The target was the UPF0235 protein ENG44_02970 from Desulfurococcales.

Target sequence: MYSVCSYFYIILQHQFLWVQIMTEEYEEVLYKYITEGENYVDITIYVKPESNETRLVVESGELVFYTREPAEKGRANASLVHFLSKVLGLPISKIDIVHGVRSRVKRIRIYDAKLDQVLPKIAKAIAGQE

Starting antibody Fv, with heavy (HC) and light (LC) chains each numbered sequentially: VH: QVQLTESGPGLVAPSQSLSITCTVSGFSLTMVPMHWVRQPPGKGLEWLVVIENDGATGYNSALKSRLSISKDNSKSQVFLKMNSLQTDDTAMYYCARSLSMAYWGQGTTLTVSS VL: DIELTQSPATLSVTPGDSVSLSCRASQSINVFLHWYQQKSHESPRLLIKYTKKRMSGIPSRFSGSGSGTDFTLSINSVETEDFGMYFCQQNDEEPFTFGGGTKLEIK

Modelled complex:
């Protein structure tokens, strides 16, 4: 009988369980920021440009997107839309900033989408970065 | 697998204090909020208190003067204390996990009787 | 405190019937409304969270709808295992109150 290295197995199983639990808990929290309309999902996000990294987090009662891009010339906005396109697996044409184009707090509309498709993917993206 | 188990004294006299423990397994108390909820015999459910993953607390205002919640993350235990017990505190006491209370223990019965 | 009013208090039905259970909030709670089932001598079981998200393992005959102040749990083609108590609960603001319940019983 061959024994697999239990240290790596235990570490990997513990990390998988942690991500799974945290994804479920982030889903609970995200109902405050992600809402469903008739054939779209809206996400409310606070954007912080000129950061050391690009990531999405829940902090201080806000859903916050950090981006390395500056606010100027729509670069932070483009960074946000690109990030969401990758996380959701949706084309950029389905993602629009419907409010707050020139403000730090933005409302993002995901067309032809349902909450049960969007919310888990956002939750997983947040949980996976930690 | 996730498990929540309540334990308590069962029978207490009026005016005494209650101490009930919720012991959990399958997750860390630093990751999730925990609630206490009670149900008098044949009646509905009454939310009592929450302790957040970071230790912050929220109380049912009608009972706040008599309630205390705490936890020991290293022992995986959540504690409910209630002072000045009366007969109408007789109920099944449950702990529950998460904001939507998706996971519940089996409950422990408290009877307040002389 | 947000009051949740459930109606009717009792529903007597035959297996195979479809039913709707109502929960009305004293103020808007957006979508922060959850439905629990409780069978005799058992802990509550979360069926549907946040108005319409059915929990894993819950049969598709259960569905939730509504928003704001007016919420409905629908059970399509009631089965014998569905009889018991049903509670709504809100977590929009503390205290996280429960409704008074609807008893689903066999006719």

All structures and outcomes here are computed predictions, plausible but never checked by measurement.

## Round 1

HC P33H/S100H was predicted to diminish binding sharply. HC Ser100 had hydrogen-bonded to target Glu28 through both backbone and side chain, while HC Pro33 only grazed target Glu25. The variant could not be placed reliably, but histidine may have been too bulky for the serine's site.

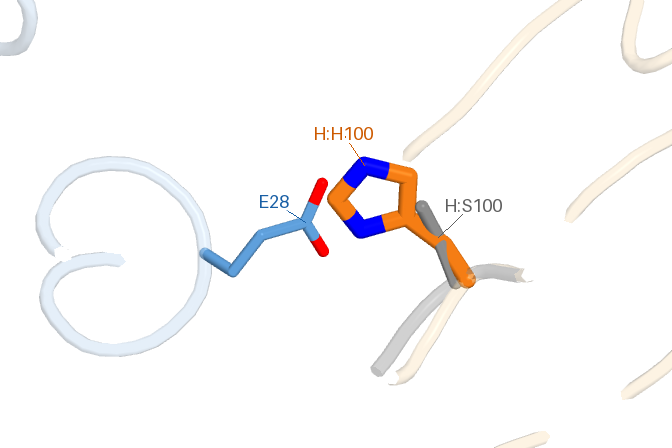
HC S100H near target Glu28, overlaid on the earlier pose, with the old side chain gray, the new one orange and target residues blue. Only one of the repeated predictions is pictured each time, with dashes for its possible hydrogen bonds; a bond that most other predictions lack is treated as absent in the text.

## Round 2

HC G26K/Y103E with LC K53Y was predicted to be very harmful. The original residues made only glancing contacts: HC Gly26 with target Ile21, HC Tyr103 with target Glu24, and LC Lys53 with target Tyr31 and Asp116. No dependable complex emerged, though adding a carboxylate beside target Glu24 could have caused repulsion.

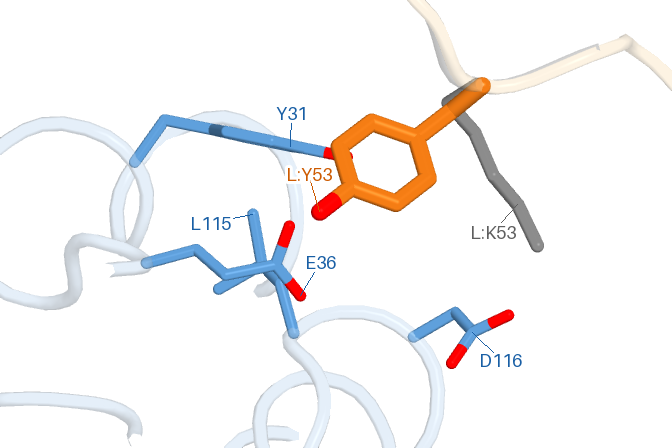
LC K53Y overlaid on the earlier pose, with target Tyr31, Glu36, Leu115 and Asp116.

## Round 3

HC L99Q with LC Y50W was predicted to diminish binding greatly. HC Leu99 had rested against target Glu28 and Val29, while LC Tyr50 hydrogen-bonded to that glutamate and lay against it and target Tyr31. The new arrangement was uncertain; a polar glutamine and a larger ring without the hydroxyl could each have spoiled the fit.

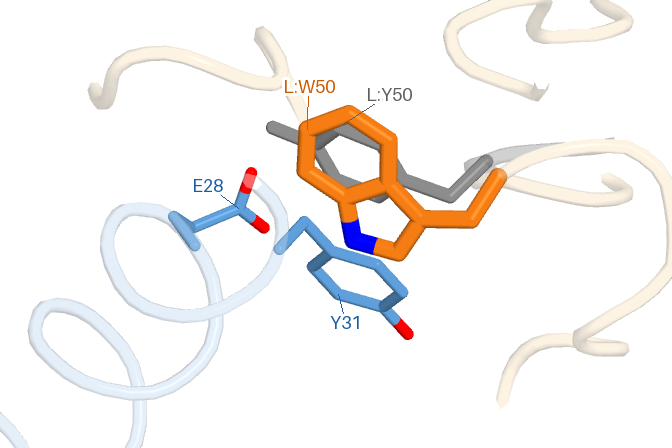
LC Y50W overlaid on the earlier pose, with target Glu28 and Tyr31.

## Round 4

LC Y50I/K53V was predicted to be severely harmful, and gave no trustworthy structure. Isoleucine could not supply LC Tyr50's hydrogen bond to target Glu28, and valine removed a positive charge near target Asp116.

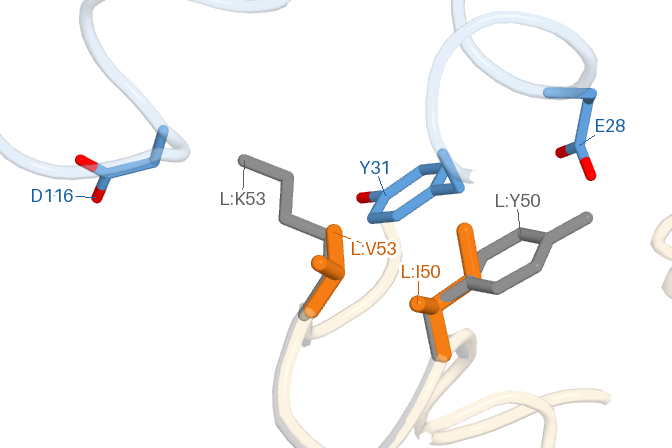
LC Y50I/K53V overlaid on the earlier pose, with target Glu28, Tyr31 and Asp116.

## Round 5

HC S28P with LC N30K/F32H was predicted to boost binding, and this became the working design. HC Pro28 settled against target Trp18, where serine had made no lasting contact; proline rings often pair well with aromatics. LC His32 kept the phenylalanine's contact with target Tyr31 but not Lys32, and LC Lys30, like the asparagine, stayed uninvolved. HC Arg97 lost its salt bridge to target Glu24. No single swap could be credited.

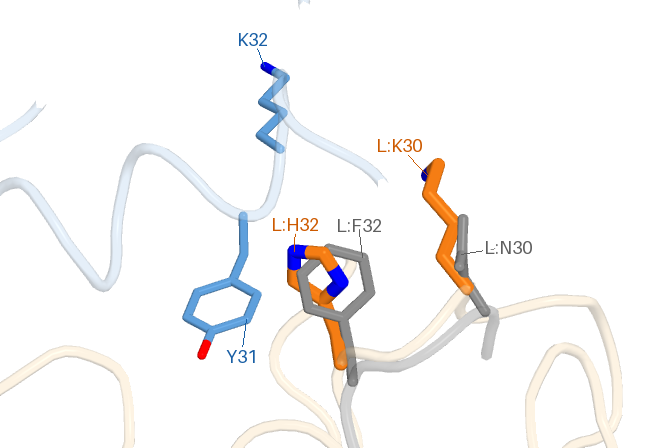
LC N30K/F32H with target Tyr31 and Lys32.

## Round 6

LC H32Y/K52H was predicted to diminish binding substantially. LC Tyr32 still lay against target Tyr31 and added a hydrogen bond to its backbone, while HC Arg97 and Tyr103 gained polar contacts with target Glu24. But LC His52 lost the lysine's salt bridge to target Glu36, which may have outweighed those gains.

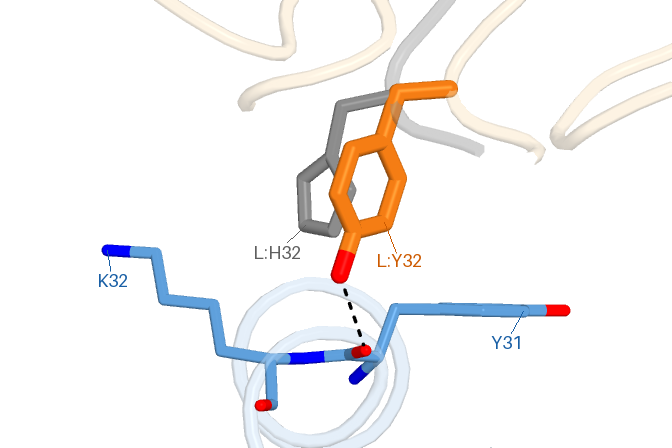
LC H32Y with target Tyr31 and Lys32.

## Round 7

HC P28S/M31E/L99W was predicted to be very harmful, with no reliable placement. HC Met31 had nestled against target Trp18, Ile21 and Met22, a greasy patch ill suited to glutamate. The swaps also removed the proline beside that tryptophan and put a much larger residue at HC 99.

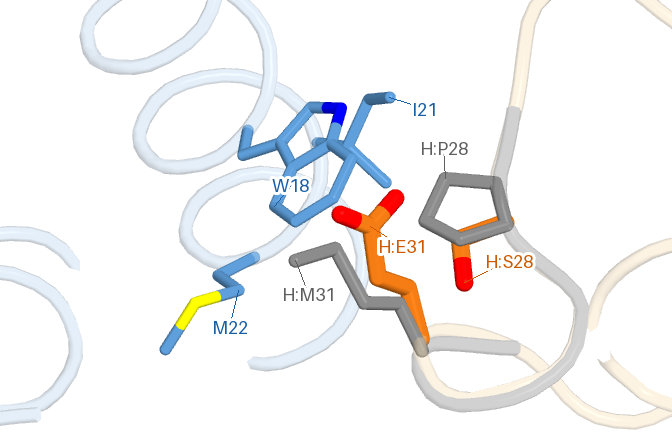
HC P28S/M31E overlaid on the earlier pose, with target Trp18, Ile21 and Met22.

## Round 8

HC V32I/L99F with LC Y50D was predicted to diminish binding steeply. The pose was uncertain, but aspartate would bring a like charge toward target Glu28, where LC Tyr50 had bonded to side chain and backbone. Enlarging HC Val32 and Leu99 may also have crowded target Glu25 and Val29.

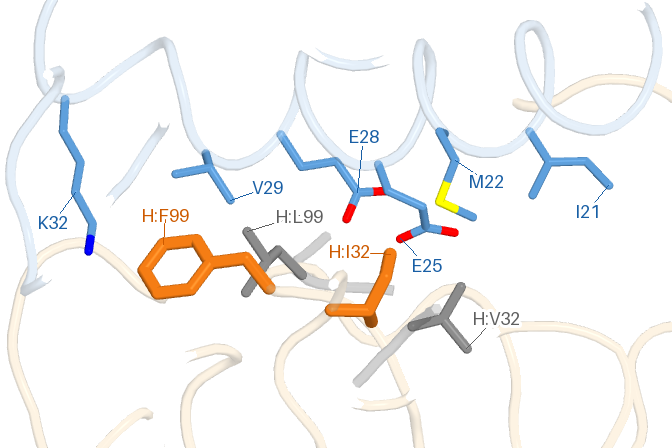
HC V32I/L99F with target Ile21, Met22, Glu25, Glu28, Val29 and Lys32.

## Round 9

HC P28S/P33Y with LC H32F was predicted to be harmless but no improvement, so the working design stood. HC 28 lost target Trp18, while LC Phe32 regained target Lys32 and HC Arg97 recovered its bridge to target Glu24, perhaps in compensation. HC Tyr33, like proline, merely brushed target Glu25.

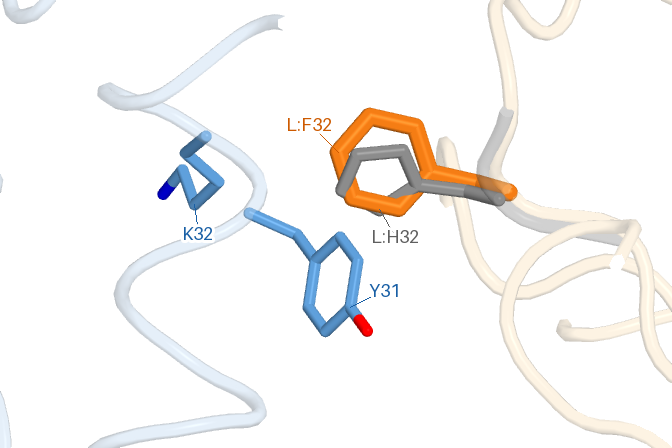
LC H32F with target Tyr31 and Lys32.

## Round 10

HC R97N with LC H32W was predicted to be strongly harmful. Asparagine could not reproduce HC Arg97's salt bridge to target Glu25, and tryptophan may have been too large where LC His32 met target Tyr31. Without a credible pose, both explanations remained tentative.

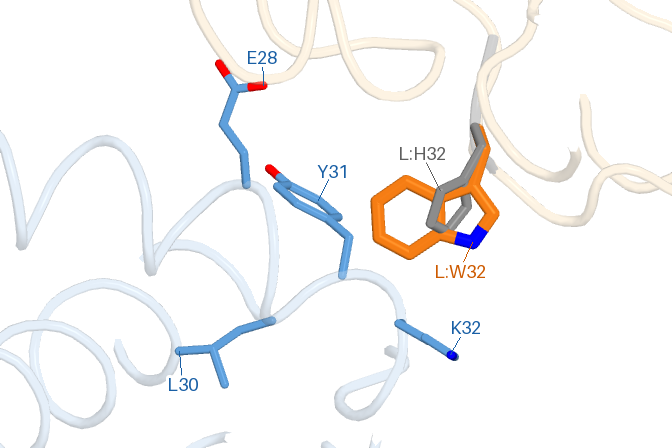
LC H32W overlaid on the earlier pose, with target Glu28, Leu30, Tyr31 and Lys32.

## Round 11

HC R97H/S100G was predicted to diminish binding heavily, leaving the pose uncertain. Histidine is a short, mostly neutral substitute for the arginine facing target Glu25. Glycine removed the hydroxyl bonded to target Glu28, suggesting that smallness alone might not suffice at HC 100.

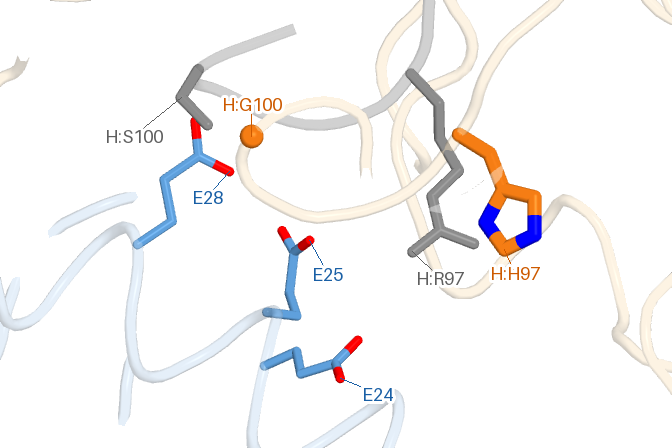
HC R97H/S100G with target Glu24, Glu25 and Glu28.

## Round 12

HC M31I/S100H with LC K53H was predicted to be very harmful, and no convincing complex formed. Isoleucine kept HC 31 hydrophobic, but the histidines replaced the serine bonded to target Glu28 and the lysine near target Asp116. HC S100H, shared with round 1, was a natural suspect.

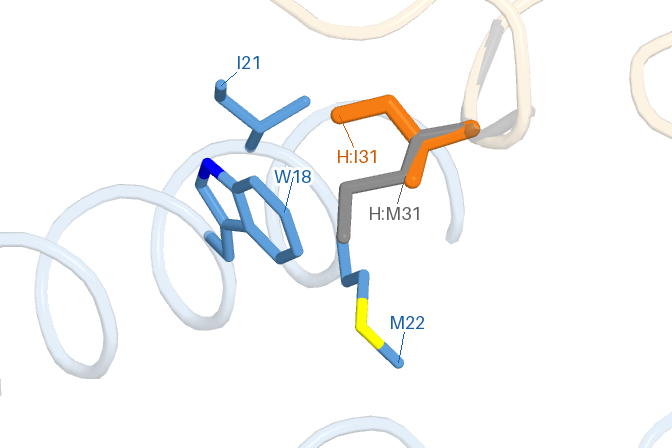
HC M31I overlaid on the earlier pose, with target Trp18, Ile21 and Met22.

## Round 13

HC M31I/N53K was predicted to be helpful, and became the working design. HC Ile31 covered target Trp18, Ile21 and Met22 as methionine had, perhaps benefiting from being less flexible. HC Lys53 grazed target Tyr26, which asparagine had not steadily reached, and its charge may have suited this acidic helix. HC Arg97 lost its bridge to target Glu25, so the contacts did not clearly explain the gain.

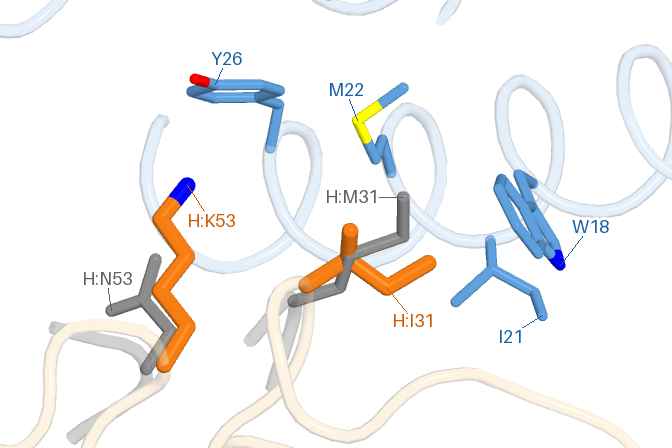
HC M31I/N53K with target Trp18, Ile21, Met22 and Tyr26.

## Round 14

HC G26E/S100Y with LC Y50A was predicted to diminish binding drastically. HC Tyr100 only leaned on target Glu28, and LC Ala50 kept just target Tyr31. Their hydrogen bonds to the glutamate vanished, as did LC Lys49's salt bridge to it. A new backbone hydrogen bond between HC Glu26 and target Trp18, and HC Phe27 meeting target Ile21, apparently could not compensate.

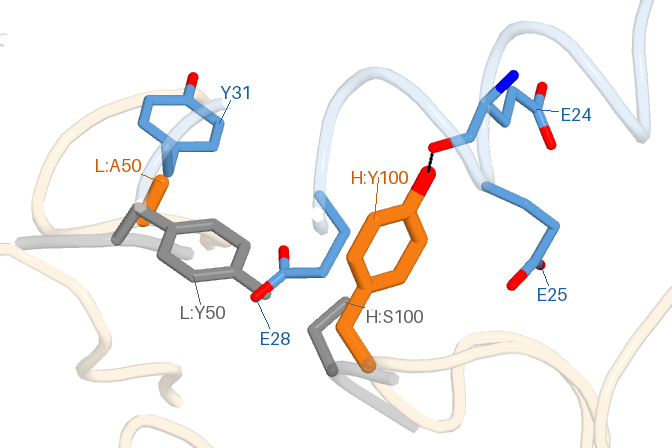
HC S100Y and LC Y50A with target Glu24, Glu25, Glu28 and Tyr31.

## Round 15

HC I31F/L99M with LC H32E was predicted to be highly harmful. HC Phe31 retained the hydrophobic patch, but HC Met99 lost target Val29 and only skimmed Glu28. LC Glu32 gave up target Tyr31 for a faint contact with Lys32. These losses probably outweighed LC Tyr50's added hydrogen bond to the backbone of target Glu28.

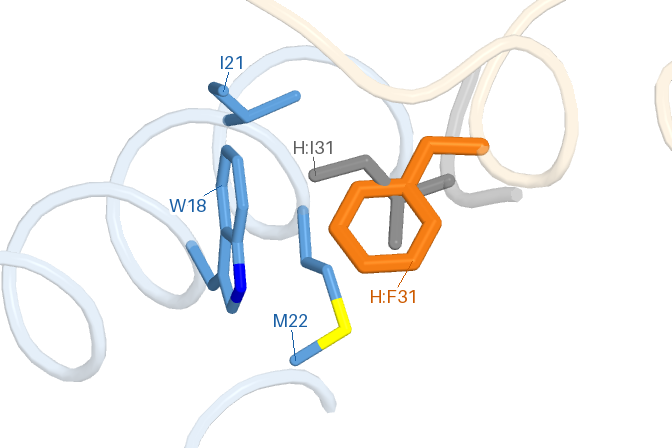
HC I31F with target Trp18, Ile21 and Met22.

## Round 16

HC G26R/I31F was predicted to be neutral, and was not kept. HC Phe31 again preserved the isoleucine's contacts, pointing toward the other swaps as the trouble in round 15. HC Arg26 pressed against target Leu17, which glycine had only grazed, and made a backbone hydrogen bond with target Trp18. HC Phe27 reached target Ile21, yet these additions brought no net benefit.

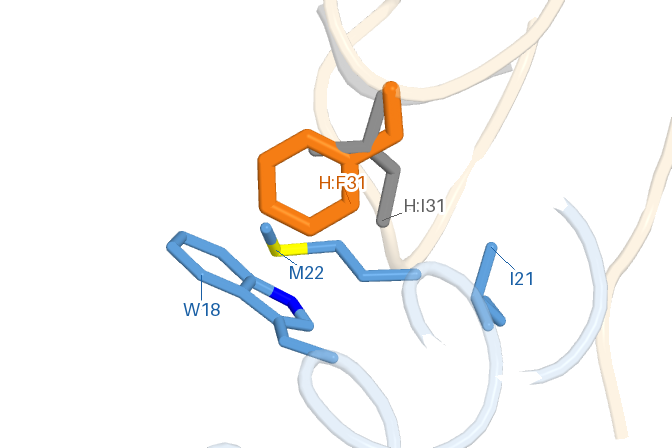
HC I31F with target Trp18, Ile21 and Met22.

## Round 17

HC K53Q/D54N with LC R54K was predicted to leave binding essentially unchanged, and was set aside. HC 53 traded a marginal contact with target Tyr26 for one with Glu25, and position 54 of each chain stayed off the interface. The charge at HC 53 seemed dispensable, although removing the neighboring aspartate may have offset its loss.

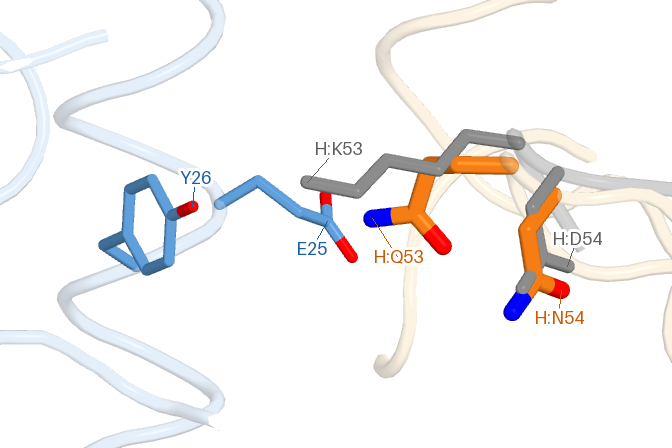
HC K53Q/D54N with target Glu25 and Tyr26.

## What the target wants

The best design, from round 13, carried HC S28P/M31I/N53K and LC N30K/F32H. It had a confidently modelled interface and was predicted to bind far better than the start.

Final sequence: VH: QVQLTESGPGLVAPSQSLSITCTVSGFPLTIVPMHWVRQPPGKGLEWLVVIEKDGATGYNSALKSRLSISKDNSKSQVFLKMNSLQTDDTAMYYCARSLSMAYWGQGTTLTVSS VL: DIELTQSPATLSVTPGDSVSLSCRASQSIKVHLHWYQQKSHESPRLLIKYTKKRMSGIPSRFSGSGSGTDFTLSINSVETEDFGMYFCQQNDEEPFTFGGGTKLEIK

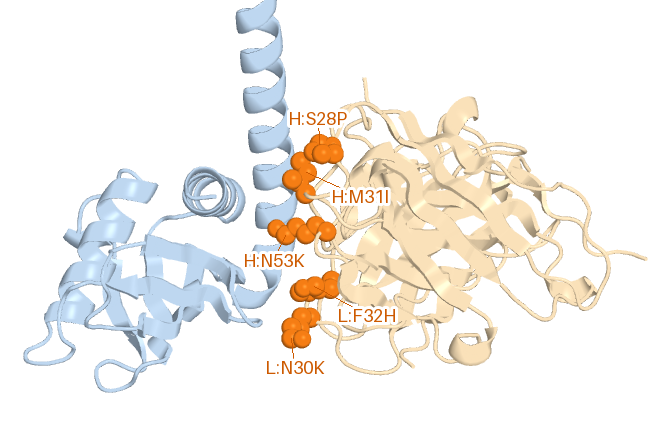
The final complex, with the target pale blue, the binder pale orange and side chains that differ from the start as orange spheres.

The predictions favor surrounding target Glu28 with HC Ser100 and LC Tyr50 as hydrogen-bond donors, LC Lys49 as a countercharge, and HC Leu99 alongside, reaching target Val29. Every variant altering HC 99, HC 100 or LC 50 fared far worse, though always with other swaps present.

The target's Trp18, Ile21 and Met22 patch favors a hydrophobic residue at HC 31, with isoleucine in the best design and HC Pro28 beside it. Target Tyr31 suits a modest ring, histidine or phenylalanine, at LC 32. Target Glu25 is served by HC Val32 and a hydrogen bond from HC Ser98, while LC Lys52 and Lys53 form salt bridges to target Glu36 and Asp116 in the final model.

The predictions argue against acids facing the glutamates or the hydrophobic patch, and against trading central hydrogen bonds for peripheral contacts. They also favor keeping HC Arg97: its salt bridges came and went, but both variants replacing it fared far worse.